Substitutions in a minibinder against an Aureobasidium pullulans protein

The target is the Cryptic loci regulator 2 N-terminal domain-containing protein from Aureobasidium pullulans.

Target sequence: MNIAPAPPAPQPPPVPQPQANQVVNIWLSNQNGSNGVGRVPNIVGYLQVLANHPMFAQFLGNLNKSFFDQYGLSFNFQDLPQGYTLWWKARRGNPTNQQGQVQGAFFVYGHPRGRFESASTFAVHVNSMRTGLNCVCRRC

Starting binder: PPPPYYSKEEQRETLEAIINGEPTAADAQVDADAADGDLDADAPGRYPSFNFSKKQVLDLIDQQ

The two are predicted to dock like this:
């Protein structure tokens, strides 16, 4: 006759406190080793998104998600590294849908060898900055 | 730094044409910073889209 294991001890009821998830705020502008050289788009059609604009926070949210999906770390990125800027461009062709929304993409400029086309491609560069390891991003 | 190859009026006119669905010369241009094998990163269906109302885009144009 098998004896069932004892049930786990009851946990105390949670106290109503701000039990923040384990999110770490990261200011990329404070990271050493940025190789951004301030390159910007050189054809028409790109709109710079400044750090105080709501679209900037939207990009950072996607960077957070991409970073978690790729590396399993819950970071809350607050800005971009020195020498990097965020741009939005409407898709080519007829980008406006029937609801009057303009479809577009974000691009990160500043790297000496070219732009990044998404949060996912940029996250690889960001992880190399964080770890200090050789960068394996598509531009390095 | 070298001056841009376009005026602010050219940028605004091009952007307004784009949001109104009109063809522009910018459709044929490729930024020098595009990577090999990703020259169409701004094509429909490439990379995630982030969509904004025409008003939001026009307001962003005005901030440039």
């Amino acid at each position: 006759m098998n004896i069932a294991p004892a049930p786990p001890a009851p946990q105390p009821p949670p106290v109503p406190q701000p039990q923040a998830n384990q999110v770490v705020n990261i200011w990329l502008s404070n990271q050493n080793g940025s190789n951004g050289v301030g390159r910007v788009p050189n054809i028409v059609g790109y709109l710079q998104v400044l750090a105080n604009h709501p679209m900037f926070a939207q990009f950072l949210g996607n960077l957070n998600k991409s970073f978690f999906d790729q590396y399993g770390l819950s970071f809350n990125f607050q800005d971009l590294p020195q020498g990097y800027t965020l741009w939005w461009k409407a898709r080519r062709g007829n980008p406006t849908n029937q609801q009057g929304q303009v479809q577009g993409a974000f691009f990160v400029y500043g790297h000496p060898r070219g732009r990044f086309e998404s949060a996912s491609t940029f996250a690889v560069h960001v992880n190399s900055m964080r770890t200090g390891l050789n960068c394996v991003c598509r531009r390095c | 730094p070298p001056p841009p190859y376009y005026s602010k009026e050219e940028q605004r006119e091009t952007l307004e044409a784009i949001i109104n669905g009109e063809p522009t010369a910018a459709d044929a241009q490729v930024d020098a910073d595009a990577a090999d094998g990703d020259l169409d990163a701004d094509a429909p269906g490439r990379y995630p889209s982030f969509n904004f109302s025409k008003k939001q885009v026009l307001d962003l144009i005005d901030q440039q």

All structures and binding changes here are computed predictions, not measurements.

Introducing D40E into the binder's second helix leaves predicted affinity about the same. Aspartate and glutamate both form a salt bridge with target R92, so the charge may matter more than the packing that glutamate gives up. The starting binder remains the parent sequence.

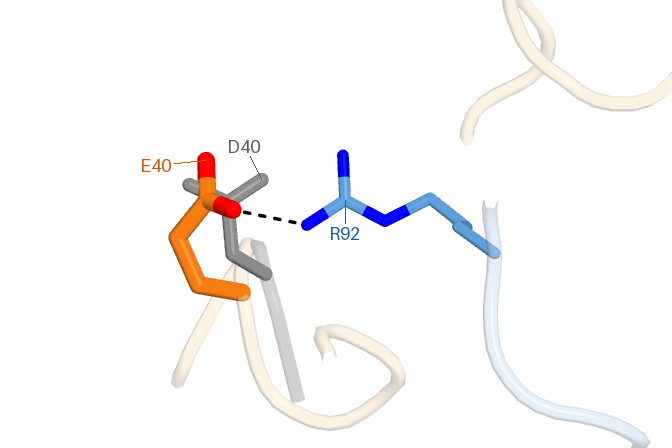
D40E beside target R92, with the old side chain gray, the new one orange and target residues blue. In every panel, a dashed line is a polar contact in that particular model; a bond that most other predictions lack is treated as absent in the text.

G21Y/Q63Y/Q64V is predicted to weaken binding. The tyrosines add contacts with target N94, N52 and H53, but the terminal valine loses glutamine's packing against target L47 and Q48 and its hydrogen bond to the Q48 backbone. That loss may outweigh the gains, and the set is dropped.

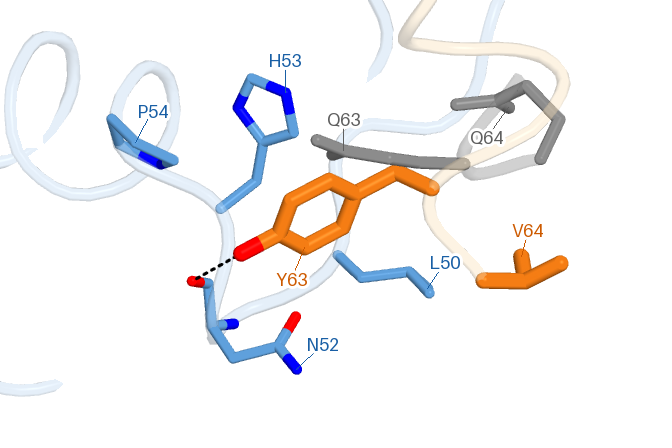
Q64V and Q63Y near target L50, N52 and H53, with the old binder overlaid on the new pose.

Modelling D36E suggests essentially unchanged binding. This loop residue goes from grazing target R138 to pairing with R113, but the new salt bridge brings no evident benefit, and D36 stays.

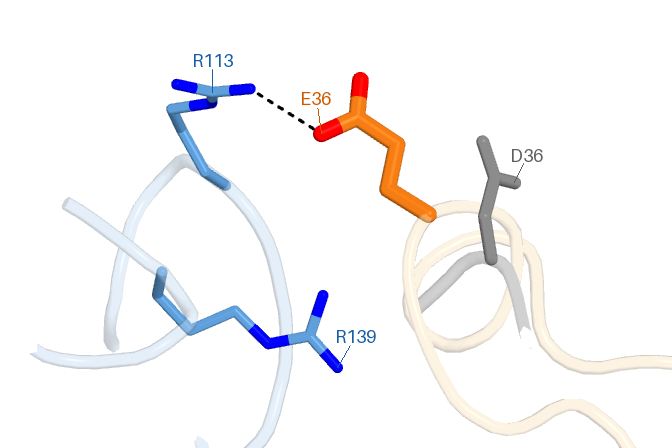
D36E with target R113 and R139.

Consider F50K, in the binder's strand, which improves predicted binding. Lysine stays against target F106 but loses packing with Q58 and N62 and a backbone hydrogen bond to G104. Elsewhere, binder Q29 and D31 gain hydrogen bonds to target V44 and Y46 while others disappear. These mixed changes don't readily explain the gain. F50K enters the parent sequence.

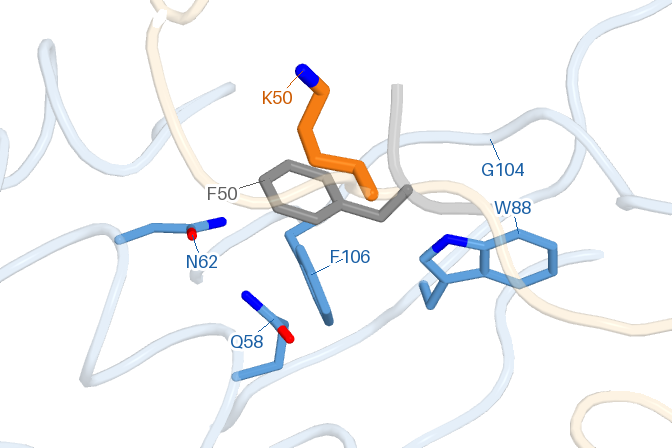
F50K among target Q58, N62, W88, G104 and F106.

In silico, I18T/S49L/K50Y/V57L should raise affinity. Where serine had no stable contact, L49 lies against target R91, Q103, G104 and A105. Y50 restores the backbone bond to target G104, packs against N62 and F106, and hydrogen-bonds to N62. T18 meets target P95, and L57 keeps valine's partners, target W88 and V102. Better filling around the strand is a plausible cause, though the pose shifts and no substitution is isolated. All four carry forward.

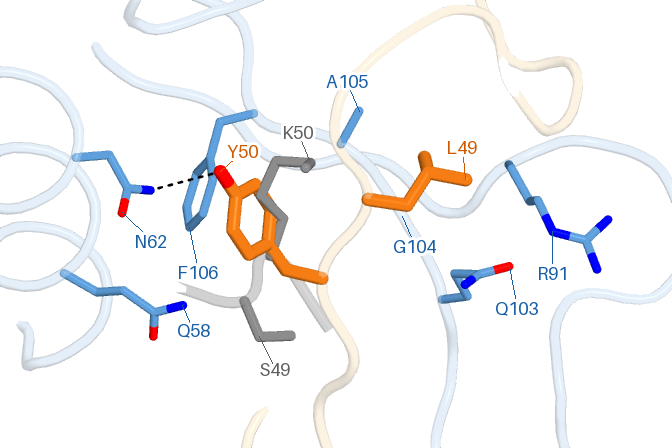
K50Y and S49L with target N62, R91 and Q103 through F106.

Introducing Y6N/A26M/V30A into the binder's loops lowers predicted affinity. The Y6 ring covered target N42, I43 and V44, a patch that the smaller, polar asparagine hardly reaches. M26 adds contact with target K89, and position 30 stays peripheral. Losing the ring is the likeliest cost, and the parent sequence stands.

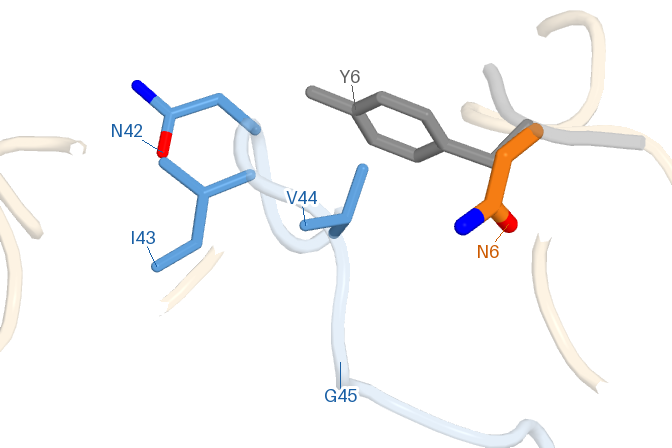
Y6N beside target N42 through G45.

D42E/L49Y/L60Y is expected to weaken binding greatly. In a shifted pose, E42 loses aspartate's salt bridges to target K89 and R92, and Y49 loses target A105. In the third helix, Y60 trades packing against target L47 and M55 for hydrogen bonds to the target backbone. Any of these could contribute, and none is kept.

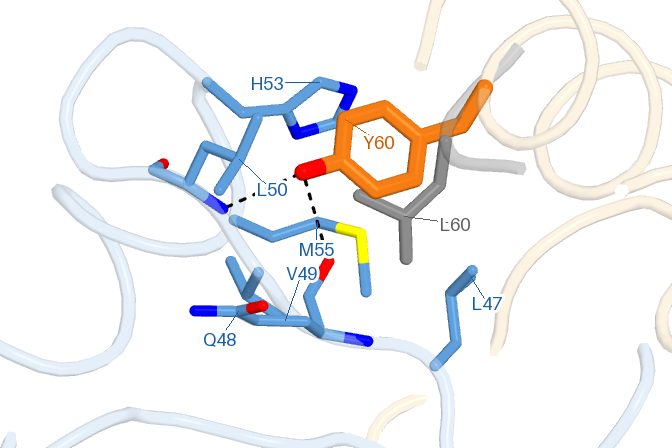
L60Y with target L47 through L50, H53 and M55.

Modelling Y47W/N51T/L57F suggests much poorer binding. W47 loses contact with target A105, and T51 with target Q103. F57 retains target W88 and V102 and adds L47. Its ring might be too bulky there, but the contacts don't account for so large a drop. The design is set aside.

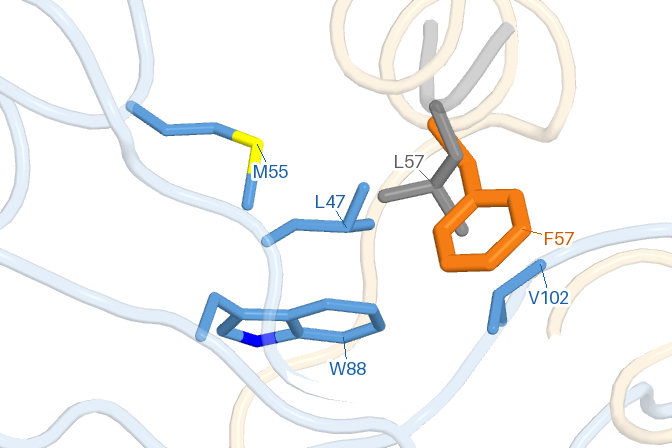
L57F among target L47, M55, W88 and V102.

Consider E13R/A25P/P44E, which improves computed binding. None of the new residues makes a firm target contact, so the effect seems indirect. Removing proline from the second helix may let it settle: binder L39 now rests against target R92, and the binder's A43 backbone hydrogen-bonds to target R91. All three join the parent sequence.

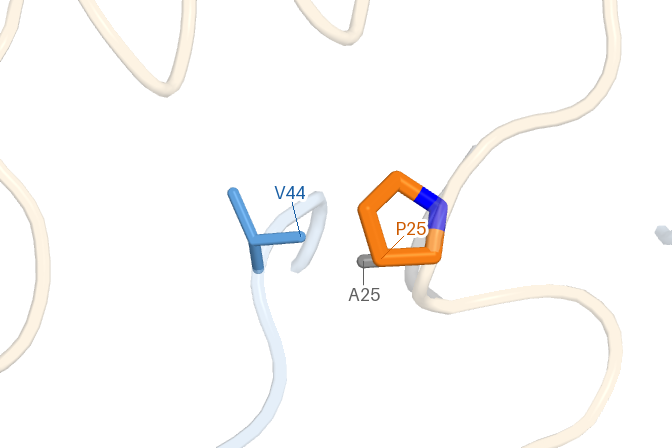
A25P near target V44.

In silico, Q11L/Q29K/D33N/L57A should lower affinity sharply. Neutral N33 loses the loop's salt bridge to target R39 and its contacts with Y109, G114 and R115. L11 cannot make glutamine's side-chain hydrogen bonds to the target backbone at G45 and Y46. K29 loses a backbone bond to target R92, and A57 no longer reaches target V102. The cost is probably shared, and the set is discarded.

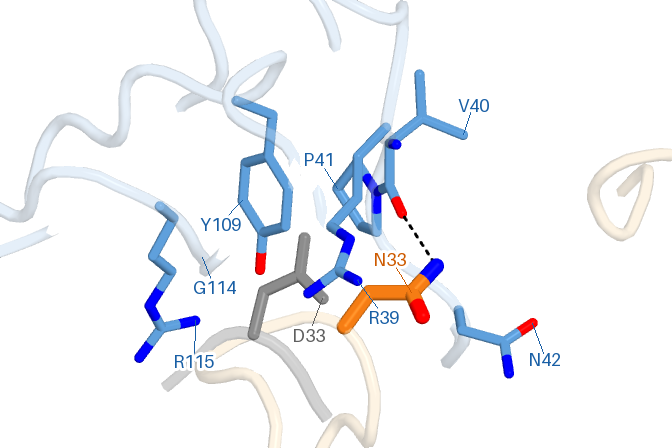
D33N with target R39, V40, N42, Y109 and R115.

Introducing D42E alone lowers predicted affinity. Glutamate keeps the salt bridge to target K89 but loses the one to R92, along with packing against R91. Binder A43 also loses its bond to target R91. Since the charge is unchanged, aspartate's shorter reach appears to suit this basic patch, and D42 stays.

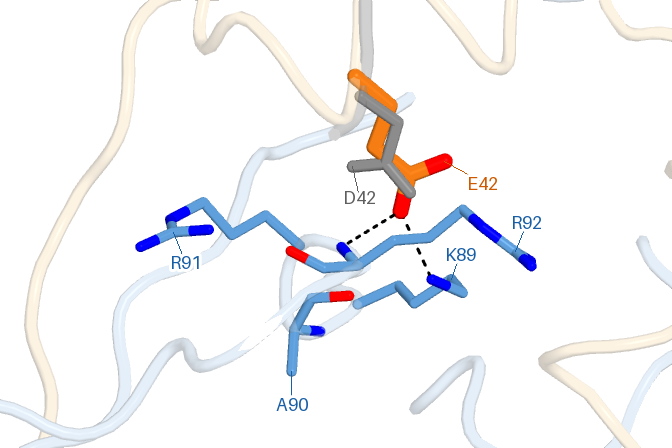
D42E beside target K89 through R92.

I19L/D31S/Y47W/Y50R is predicted to weaken binding severely. S31 loses aspartate's packing with target I43 and hydrogen bond to Y109, plausibly because it is too short, and R50 loses target N62. L19 still meets target V102 and W47 broadens its contacts, but the parent sequence remains ahead.

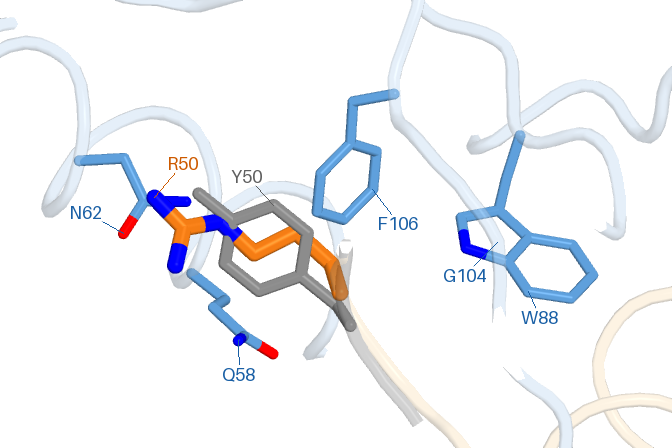
Y50R among target N62, W88, G104 and F106.

Modelling T18L/I19D/L49Y/L60S suggests poorer binding. D19 gives up target V102, while S60 makes hydrogen bonds but leaves target L47, V49 and M55. L18 packs against target A90, and Y49 keeps leucine's partners. Polar replacements facing hydrophobic surfaces are the likely problem, and nothing carries forward.

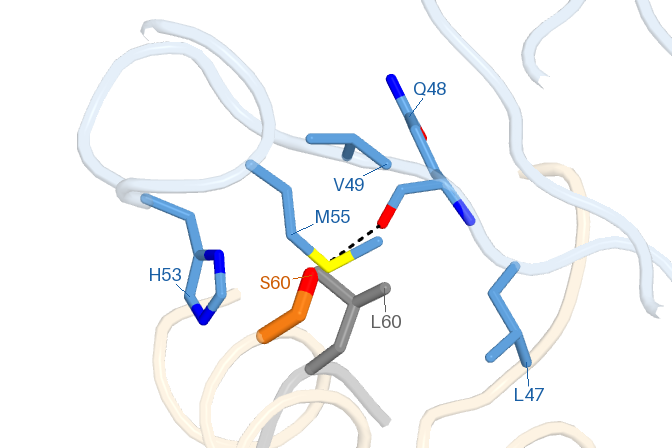
L60S with target L47, Q48, V49, H53 and M55.

Consider T14H/Q29W/F52I, which worsens modelled binding. I52 preserves the strand's backbone bond to target V102 but loses Q58 and F106, which the broader ring reached. W29 loses a backbone bond to target R92 and only brushes I43, while H14 adds target G45. Either loss could be responsible, and the parent sequence is unchanged.

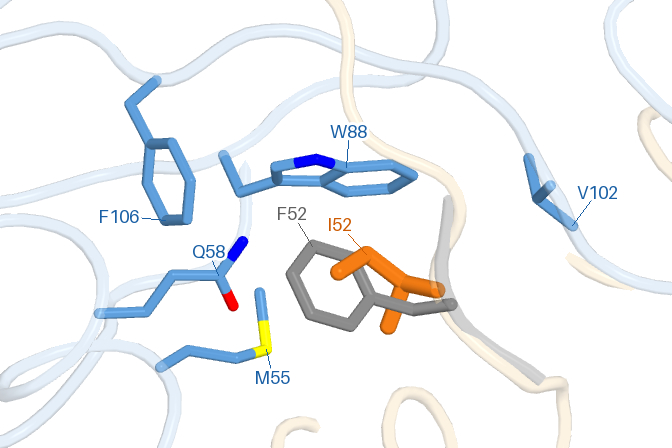
F52I among target M55, Q58, W88, V102 and F106.

In silico, Y6L/T14M/G45Y/L49M should lower affinity. M49 keeps leucine's partners, M14 adds target G45, and binder Y45 finds no lasting contact. L6 holds only target V44, and binder Y5 comes away from target P41 and N42, again hinting that the ring at position 6 matters. These are not retained.

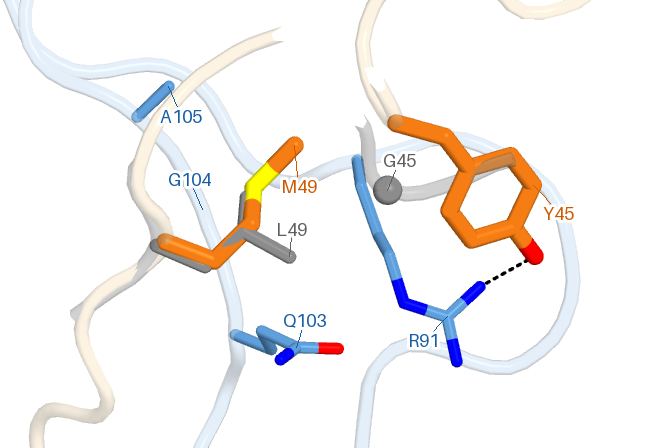
L49M and G45Y with target R91, Q103, G104 and A105.

Introducing Y47R/Y50Q/Q56Y lowers expected affinity. R47 loses contact with target E117 and sits near R115, where the like charges may repel. Q50 still hydrogen-bonds to target N62 but no longer packs against it. Although Y56 gains target H53 and M55, the parent sequence stays.

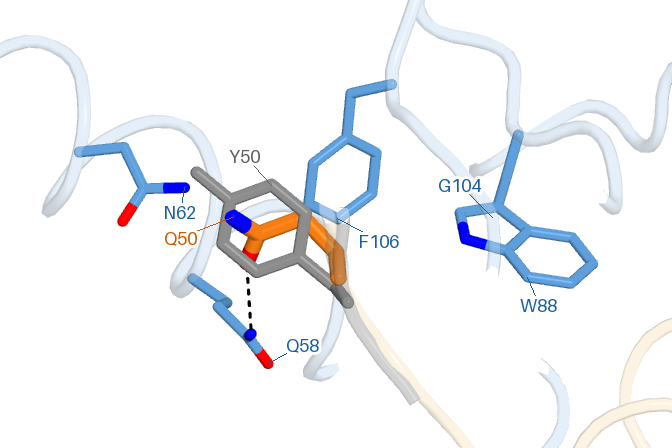
Y50Q among target Q58, N62, W88, G104 and F106.

R13E/A43P/L49S/Y50F is predicted to weaken binding. S49 sheds most of leucine's packing, and F50 lacks the hydroxyl that bonded to target N62. Proline may disturb the second helix, since position 43 loses its bond to target R91 and binder D42 its salt bridge to target K89. Position 13 remains off the interface. The set is dropped.

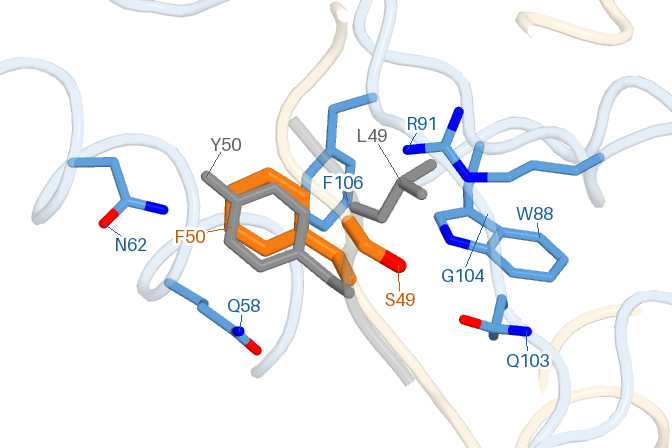
Y50F and L49S with target N62, R91, Q103, G104 and F106.

Modelling Y6N/Y50F/L60V suggests far poorer binding. N6 gives up packing along target N42 to V44, F50 loses the hydrogen bond to target N62, and the shorter V60 misses target L47. Losses at three separate patches may add up, and this design is not kept.

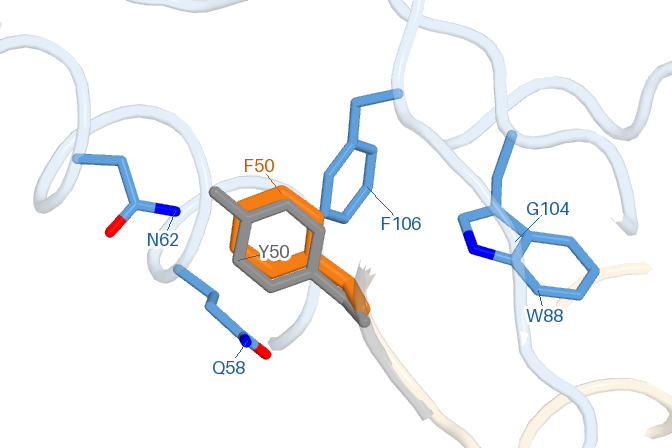
Y50F among target Q58, N62, W88, G104 and F106.

The best design overall carries E13R/I18T/A25P/P44E/S49L/F50Y/V57L. It is predicted to bind far better than the start, with a confidently modelled interface.

Final binder: PPPPYYSKEEQRRTLEATINGEPTPADAQVDADAADGDLDADAEGRYPLYNFSKKQLLDLIDQQ

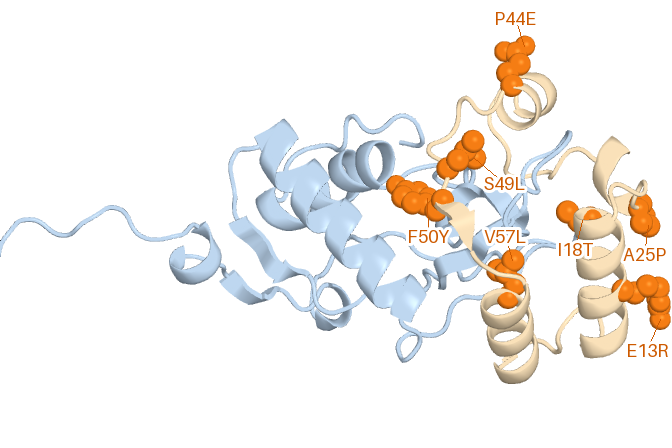
The final complex, with the target pale blue, the binder pale orange and side chains that differ from the start as orange spheres.

Against this target, the predictions favor a binder strand that pairs with the target backbone at V102 and G104, with leucine just before it at 49, tyrosine at 50 to reach target N62, and phenylalanine at 52 against target M55, W88 and F106. They also favor aliphatic side chains at binder positions 19, 57 and 60, tyrosine at 6 along target N42 to V44, and glutamines at 11 and 64 to bond with the target backbone. Aspartates at binder positions 31, 33 and 42 suit target Y109, R39 and the K89 and R92 pair, respectively.

Most of these preferences are inferred from grouped substitutions. The firmest is to avoid lengthening binder D42, even though glutamate is tolerated at 36 and 40. The predictions also lean against removing the ring at binder position 6, placing small or polar residues on the hydrophobic patches, putting proline in the second helix, and bringing positive charge near target R115.